A tryptophan sits on a helix of the target, a DUF1993 domain-containing protein from Penicillium, alongside two phenylalanines and a valine. Loops border this nonpolar patch, one carrying a lysine and another a glycine and a proline.

The target sequence is: MPYTLYDGSIVQAKGAIASLIHLVELAEKQSNADAILTASLHPTMKPFTFQIFVVLWLTEMMLAKLTGREAASVENNITTYTEAKERLGALQKALSEADKDVVNSNGDKLGPVKMGPTDLGEHTAAYHCTSILLPNVYFHLTTAYGIMRKEGVPLEKVDYLTSFVKAPTA

The 78-residue minibinder starts as: MLSKRERLLITFKKIRKKAKNPELIALADKYISILENSPDPEDDDKGVDAMYEIIDAFPANLPKDDYNEAVWLFALNR

Folding the sequences together gives this model.
């Protein structure tokens, strides 16, 4: 079976969301769980809950673009592990429902691509998702991992990677 | 190629034009004035932090596109 846009986009997002769910579940079990929610890597960087928010926000944008719908609003208002798990679980379900043929057919569609007020011009949905949104998802997922390591959680890289290896391909 | 300050001004002005909440208006007016007049590049960083304040405190006061623009400006610079 040929590797398609679906495999390089939606399947990767499934891996990222499952990885973050696993990380959130590990953080919740720690004796310092409450401190982790508001911890950051640096005073100018935002806490663990903000990293979760941005992963949700970017992934929703990617899913909506590739499935041909308007993105839902995603707000920076996570304050509890229960909220984090509920929102990540809902997005995980939405990713599982994405139609492979629809995603693959949408990939070459041209449209305007913006990063904030910056207009990058006309690009394919595939470009937008794989060159901009997905690298940014990995940045914030990895930052969430890094916060947990800084806070003393006994993490190994398998806690990050295993979900990507196991991500459902259909 | 728009600078960080130019990008911030575009977004603050979009927000200011649509804002109805007095606190959001005051915040936008403050940073538009600072970014138009200050020679200090550290004020650009304060503008970035104000985008976070907007997405945190005023999400219901923004159209979705302006909210997303504020998130991009903060996340790309932090």
């Amino acid at each position: 079976m040929p590797y398609t846009l679906y495999d390089g986009s939606i399947v990767q997002a499934k891996g990222a969301i499952a990885s973050l769910i696993h990380l959130v579940e590990l953080a919740e079990k720690q004796s310092n769980a409450d401190a982790i929610l508001t911890a950051s890597l640096h005073p100018t960087m935002k806490p663990f809950t903000f990293q979760i928010f941005v992963v949700l926000w970017l992934t929703e944008m990617m899913l909506a673009k590739l499935t041909g719908r308007e993105a839902a609003s995603v707000e920076n208002n996570i304050t509890t592990y229960t909220e984090a798990k509920e929102r990540l679980g809902a997005l995980q379900k939405a990713l599982s429902e994405a139609d492979k043929d629809v995603v693959n057919s949408n990939g070459d569609k041209l449209g305007p691509v913006k990063m904030g007020p910056t207009d990058l011009g006309e690009h394919t949905a595939a470009y937008h998702c794989t060159s901009i949104l997905l690298p940014n998802v990995y940045f914030h997922l990895t930052t969430a991992y890094g916060i947990m390591r800084k806070e003393g959680v006994p993490l190994e890289k398998v806690d990050y990677l295993t979900s990507f290896v196991k991500a459902p391909t259909a | 190629m728009l600078s960080k300050r130019e990008r911030l001004l575009i977004t603050f002005k979009k927000i200011r034009k649509k804002a109805k909440n007095p606190e959001l208006i005051a915040l936008a007016d403050k940073y538009i004035s600072i970014l138009e007049n200050s020679p200090d590049p550290e004020d650009d960083d304060k503008g970035v932090d104000a985008m976070y304040e907007i997405i945190d405190a005023f999400p219901a006061n923004l159209p979705k596109d302006d909210y997303n623009e504020a998130v991009w400006l903060f996340a790309l610079n932090r």

That tryptophan is the target's W57, and the binder's fourth helix lies against it. Every structure and outcome here is computed rather than measured, with effects on binding inferred from models of the complex. Each variant is compared with the parent sequence, meaning the best design up to that point.

What does F74V do in the binder's fourth helix, where the phenylalanine rests against the target's K46 and F50? The variant is predicted to bind much more tightly and becomes the parent sequence. Valine still touches F50, while binder D49 gains a salt bridge to K46 and binder A75 reaches target V54. The smaller side chain probably lets the helix settle more snugly, although binder K64 loses its salt bridge to target E70.

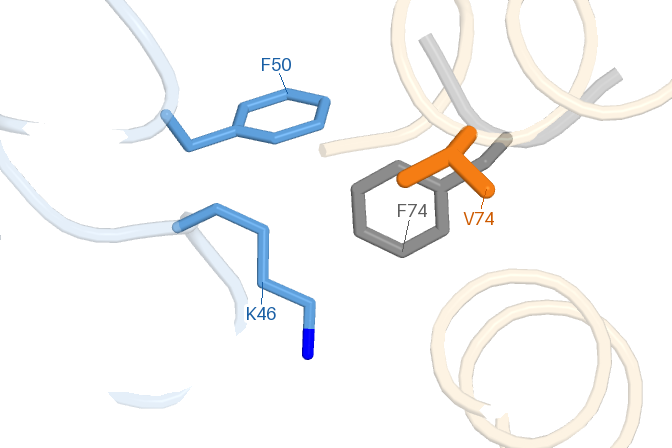
F74V beside K46 and F50, with the old side chain in gray, the new one in orange and target residues in blue. Throughout, dashed lines are the polar contacts of just the one model drawn; the text follows the consensus of the predictions, so the two can differ.

How about R7Q with R78S? Binder R7, in the first helix, touches target P117, while the terminal R78 hydrogen-bonds to the target backbone at T44 and K46. Predicted affinity rises, and both mutations are kept. Q7 still meets P117, and S78 rests on K46 without those hydrogen bonds. Removing a positive charge beside that lysine plausibly helps, though neither mutation is tested alone.

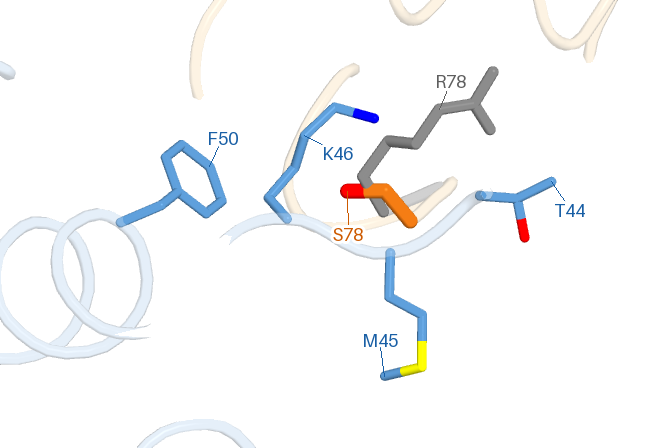
R78S with the target's T44, M45, K46 and F50.

Does L2Y matter in the binder's opening loop, where leucine leans on target P117? The prediction is essentially unchanged, so leucine stays. Tyrosine touches target T118 as well as P117, but extra contact so near the chain's end appears to be worth little.

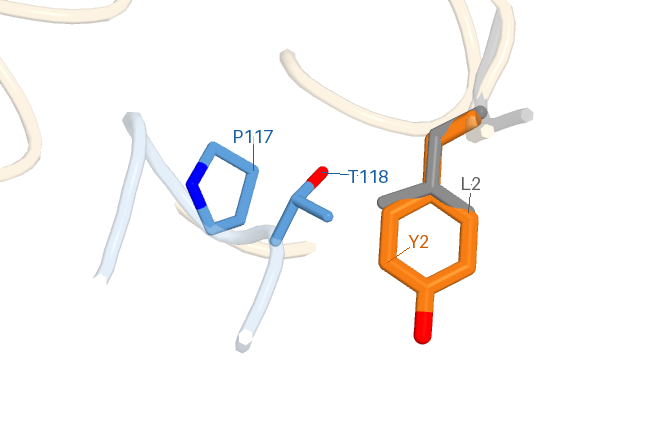
L2Y next to target residues P117 and T118.

What happens when Y52D and V71I come together? In the binder's third helix, Y52 covers target K46, P47 and F50, and in the fourth, V71 sits against target F53 and W57. The pair comes out behind in the prediction and is dropped. D52 trades the P47 and F50 contacts for a salt bridge to K46, while I71 keeps valine's partners. This variant alone cannot separate lost aromatic packing from crowding by isoleucine.

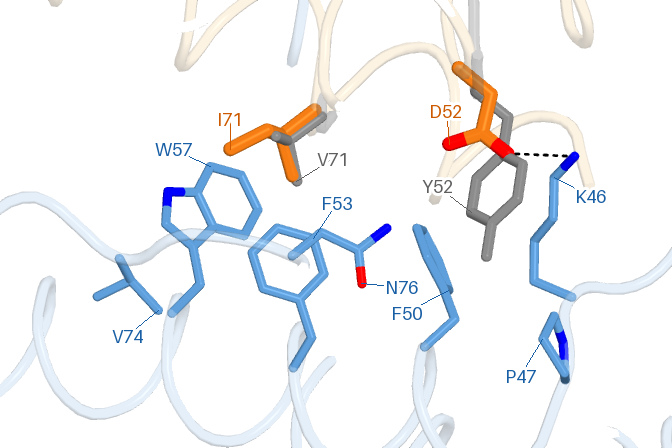
Y52D and V71I among target residues including K46, F50, F53 and W57.

What comes of A75V, which enlarges a fourth-helix alanine facing the target's F50 and V54? Predicted affinity holds about level, and the parent sequence stands. Valine keeps V54 and exchanges F50 for target H140, which looks like an even trade.

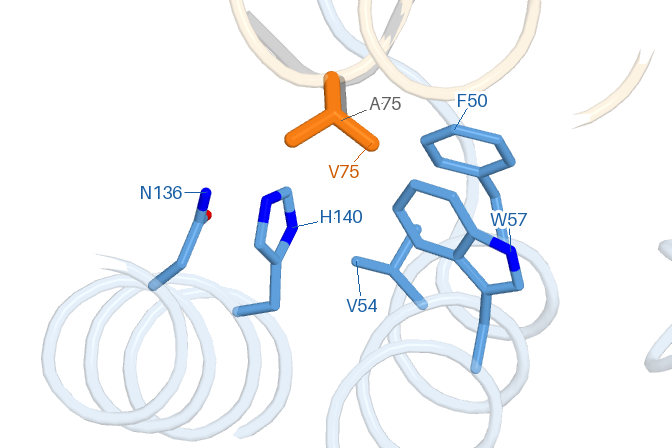
A75V with the target's F50, V54, W57, N136 and H140.

How does the binder respond to I55T plus W72V? Its third-helix I55 only grazes target F50, F53 and N76, while its fourth-helix W72 lies among target W57, L58, M115, G116, I132, L133 and N136. Predicted affinity falls steeply, and neither mutation is kept. V72 reaches only W57, M115 and G116, and T55 just brushes N76. The space vacated by the large indole ring is the likeliest cause, though I55T may contribute.

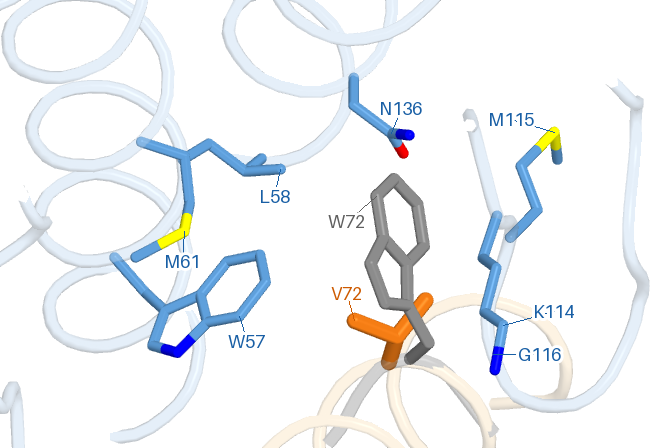
W72V amid target residues including W57, L58, M115 and G116.

What about L73V, at a fourth-helix leucine with no consistent target contact? This variant comes out ahead in the prediction and becomes the parent sequence. V73 rests on target P117, binder M1 gains target T118, and binder Y67 gains target F53, although contacts with target V74 and I132 lapse. A compact branched side chain may fit better against the proline ring.

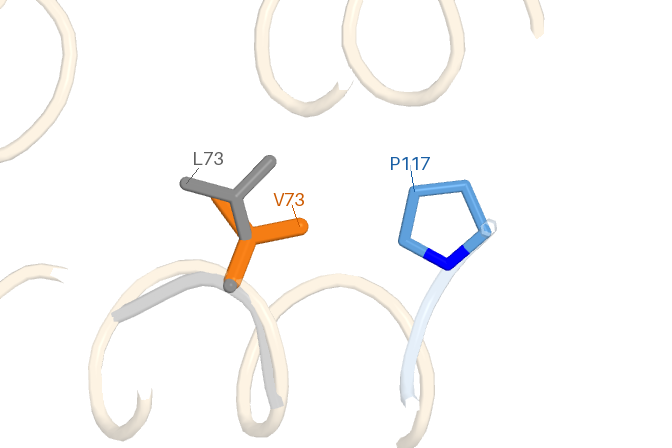
L73V beside the target's P117.

What follows from D49I, at the third-helix aspartate that pairs with target K46? The variant is predicted to bind more weakly, so aspartate remains. Isoleucine finds no lasting partner on the target. A hydrocarbon cannot offset the lysine's charge, which makes the missing salt bridge the natural explanation.

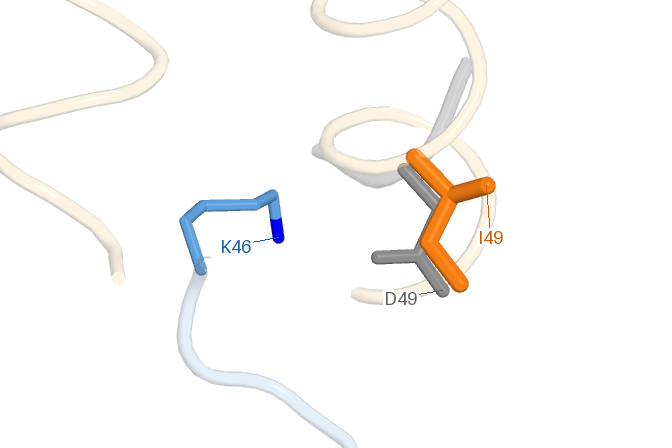
D49I beside the target's K46.

Where do V48Q and Y67Q lead? Binder V48, in the third helix, skims target K46, while Y67, in the fourth, lies on target F53 and hydrogen-bonds to the backbone of target N76. Predicted affinity falls, and the pair is set aside. Q48 stays at the fringe of K46, but Q67 loses its hold on the target. Tyrosine offers both a ring and a far-reaching hydroxyl, so its loss is the stronger suspect, though it is not isolated here.

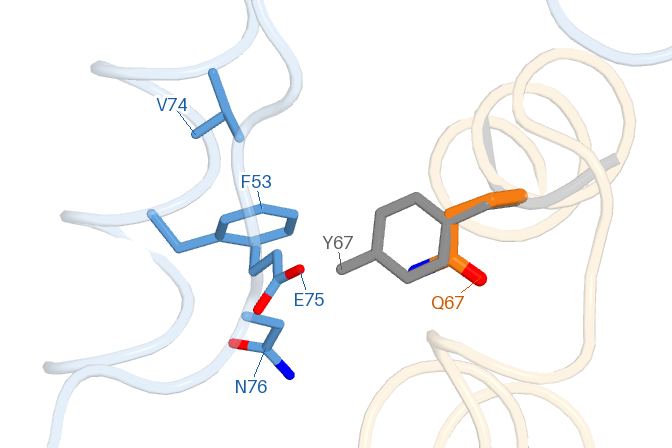
Y67Q with target residues F53, V74, E75 and N76.

How does W72H fare, putting a different aromatic ring where the binder's tryptophan now touches target W57, L58, M115, G116 and L133? It comes out behind in the prediction, and tryptophan stays. Histidine adds a hydrogen bond to the G116 backbone but loses both leucines. As with valine, the smaller side chain seems unable to fill this nonpolar space.

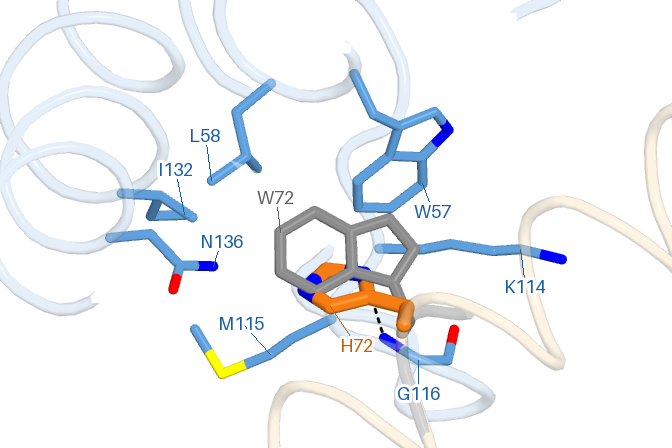
W72H among target residues including W57, L58, M115 and G116.

And Y52D by itself, replacing the binder tyrosine that covers target K46, P47 and F50? Predicted binding is about the same, and the mutation is not adopted. The aspartate's salt bridge to K46, with a new hydrogen bond from binder D56 to target N76, may repay the lost packing. This points toward V71I as the earlier pair's problem, although the parent sequence has since changed.

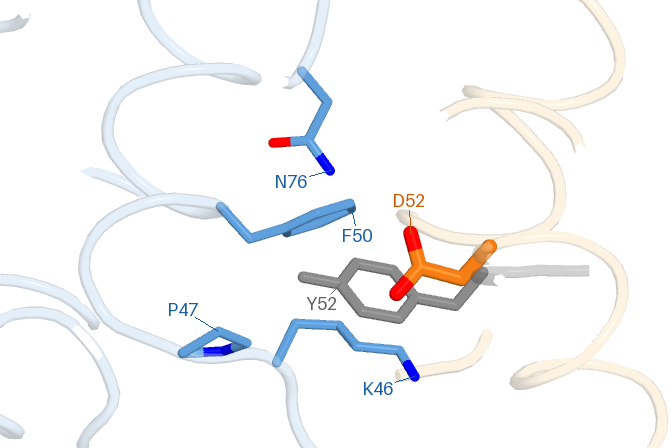
Y52D with the target's K46, P47, F50 and N76.

What if V48E is combined with E69V? Binder V48 lies just within reach of target K46, and E69, in the fourth helix, runs along target G116 and P117. The combination is predicted to bind more weakly and is discarded. E48 makes a salt bridge to K46, while V69 keeps only G116. Losing the proline contact may outweigh the new charge pair, but either mutation could be responsible.

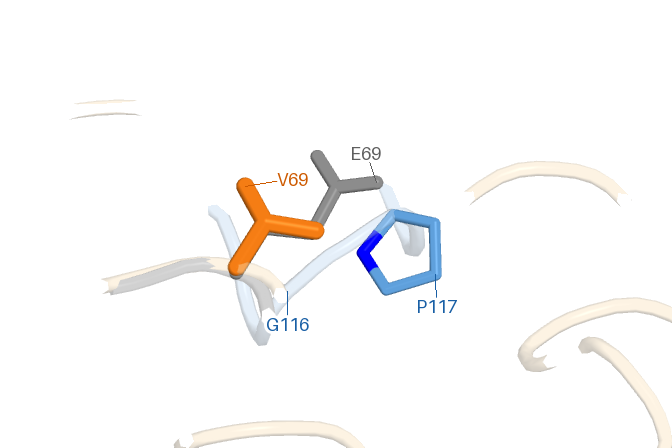
E69V next to the target's G116 and P117.

Does L2V make a difference, now that the binder's leucine touches both P117 and T118 on the target? The prediction scarcely moves, leaving the parent sequence in place. Valine only grazes T118, while binder M1 picks up target M115, so this end of the chain may simply readjust.

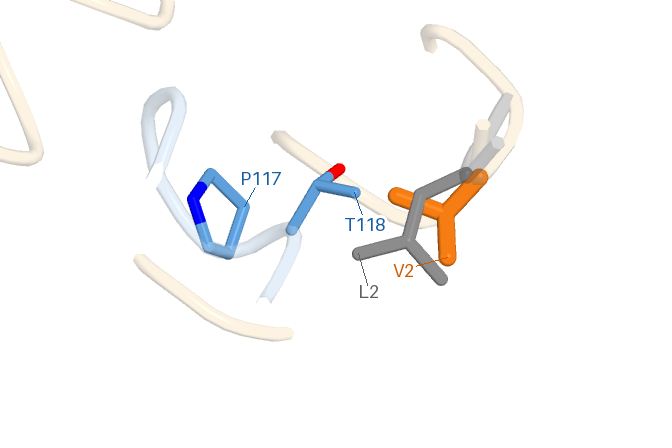
L2V alongside target residues P117 and T118.

What is the effect of I55V, at the third-helix isoleucine that brushes target F50 and N76? The variant roughly ties in the prediction and is not kept. Valine sits more firmly on N76, binder D56 hydrogen-bonds to that same residue, and binder P59 meets target E75. The contacts do not explain why these additions bring no gain.

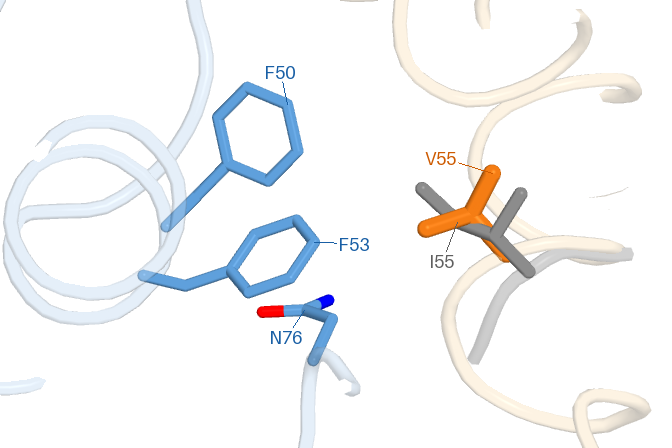
I55V with the target's F50, F53 and N76.

How do E69S and V73M work together, given that both original binder residues touch target P117, and E69 also touches G116? Predicted affinity falls, so neither goes forward. Methionine still meets P117, but serine makes no consistent contact. This is another setback involving a shortened residue 69, suggesting that glutamate's length matters, although each came with a second mutation.

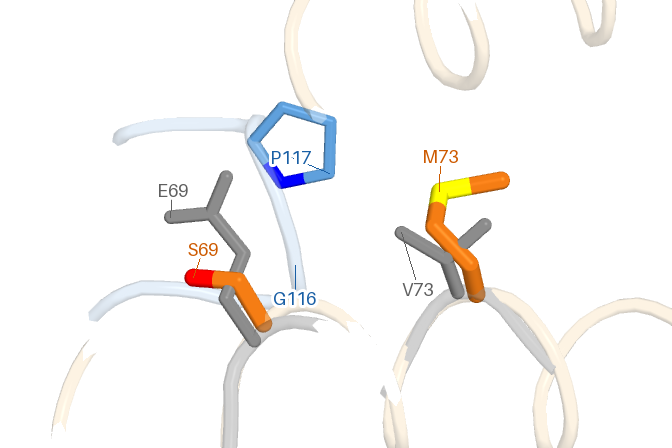
V73M and E69S beside target G116 and P117.

What does the polar swap L2N do to the binder leucine resting on target P117 and T118? Predicted affinity is much as before, and leucine is retained. Asparagine replaces the packing with a hydrogen bond to T118. With tyrosine and valine also neutral, the position looks tolerant.

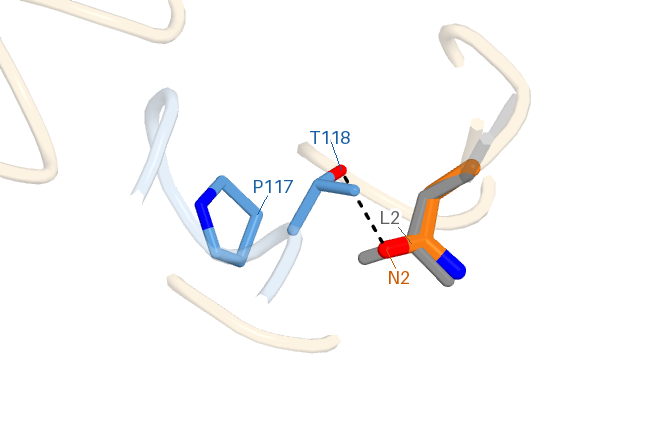
L2N near the target's P117 and T118.

How does D45Y play out at a third-helix aspartate touching target T44? There is no appreciable change in the prediction, and the parent sequence carries on. Tyrosine touches the same threonine, and its ring apparently finds nothing more to use.

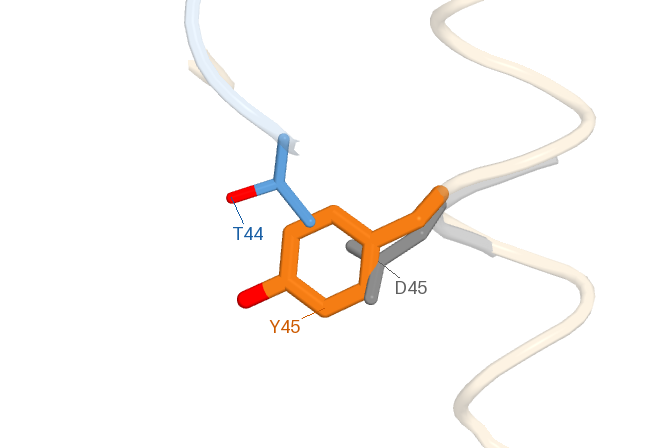
D45Y beside target T44.

What do D56A and K64L change? Binder D56, in the third helix, lightly touches target N76, while K64, in the fourth, forms a salt bridge with target E70 and a hydrogen bond to the backbone of target A71. The variant comes out about even in the prediction and is not adopted. A56 remains near N76, and L64 exchanges both polar links for contact with target S73. Those links may be worth little because water competes for them.

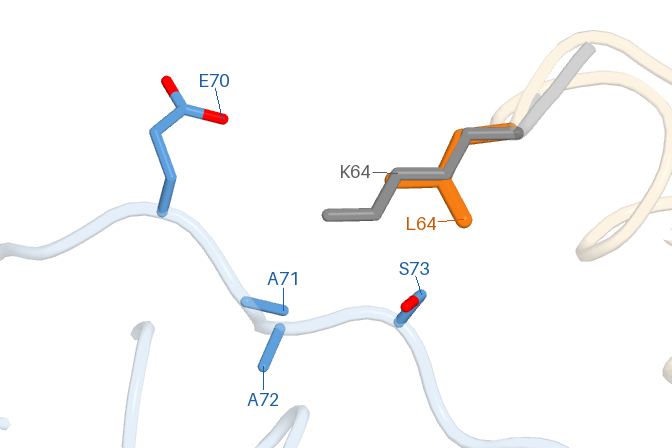
K64L with the target's E70, A71, A72 and S73.

The best design overall carries R7Q, L73V, F74V and R78S. It is predicted to bind much more tightly than the start, and its interface is modelled with confidence.

Its sequence is: MLSKREQLLITFKKIRKKAKNPELIALADKYISILENSPDPEDDDKGVDAMYEIIDAFPANLPKDDYNEAVWVVALNS

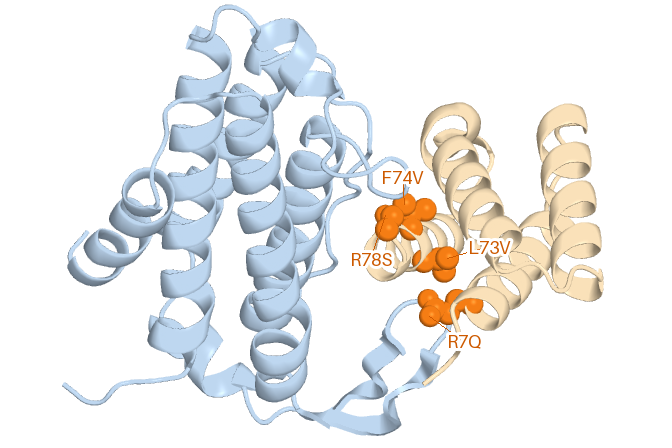
The whole final complex, with the target in pale blue, the binder in pale orange and side chains that differ from the start as orange spheres.

Against this target, the predictions favor a fourth helix with carefully sized nonpolar side chains. Binder position 72 calls for tryptophan, spanning target W57, L58, M115 and L133. Its neighbors do well when compact: valine at 74 against target F50, at 73 against P117, and probably at 71 against F53 and W57. Binder Y67 and E69 also look worth keeping, on the evidence of paired mutations.

Around target K46, the predictions favor an acidic partner at binder position 49 and, less certainly, a small neutral residue at 78. Binder positions 2, 45, 52, 55, 56, 64 and 75 each tolerate at least one alternative. The things to avoid are shrinking W72, placing a bulky ring at 74, removing the charge at 49 and, probably, shortening residues 67 or 69 or setting a positive charge beside the target's K46.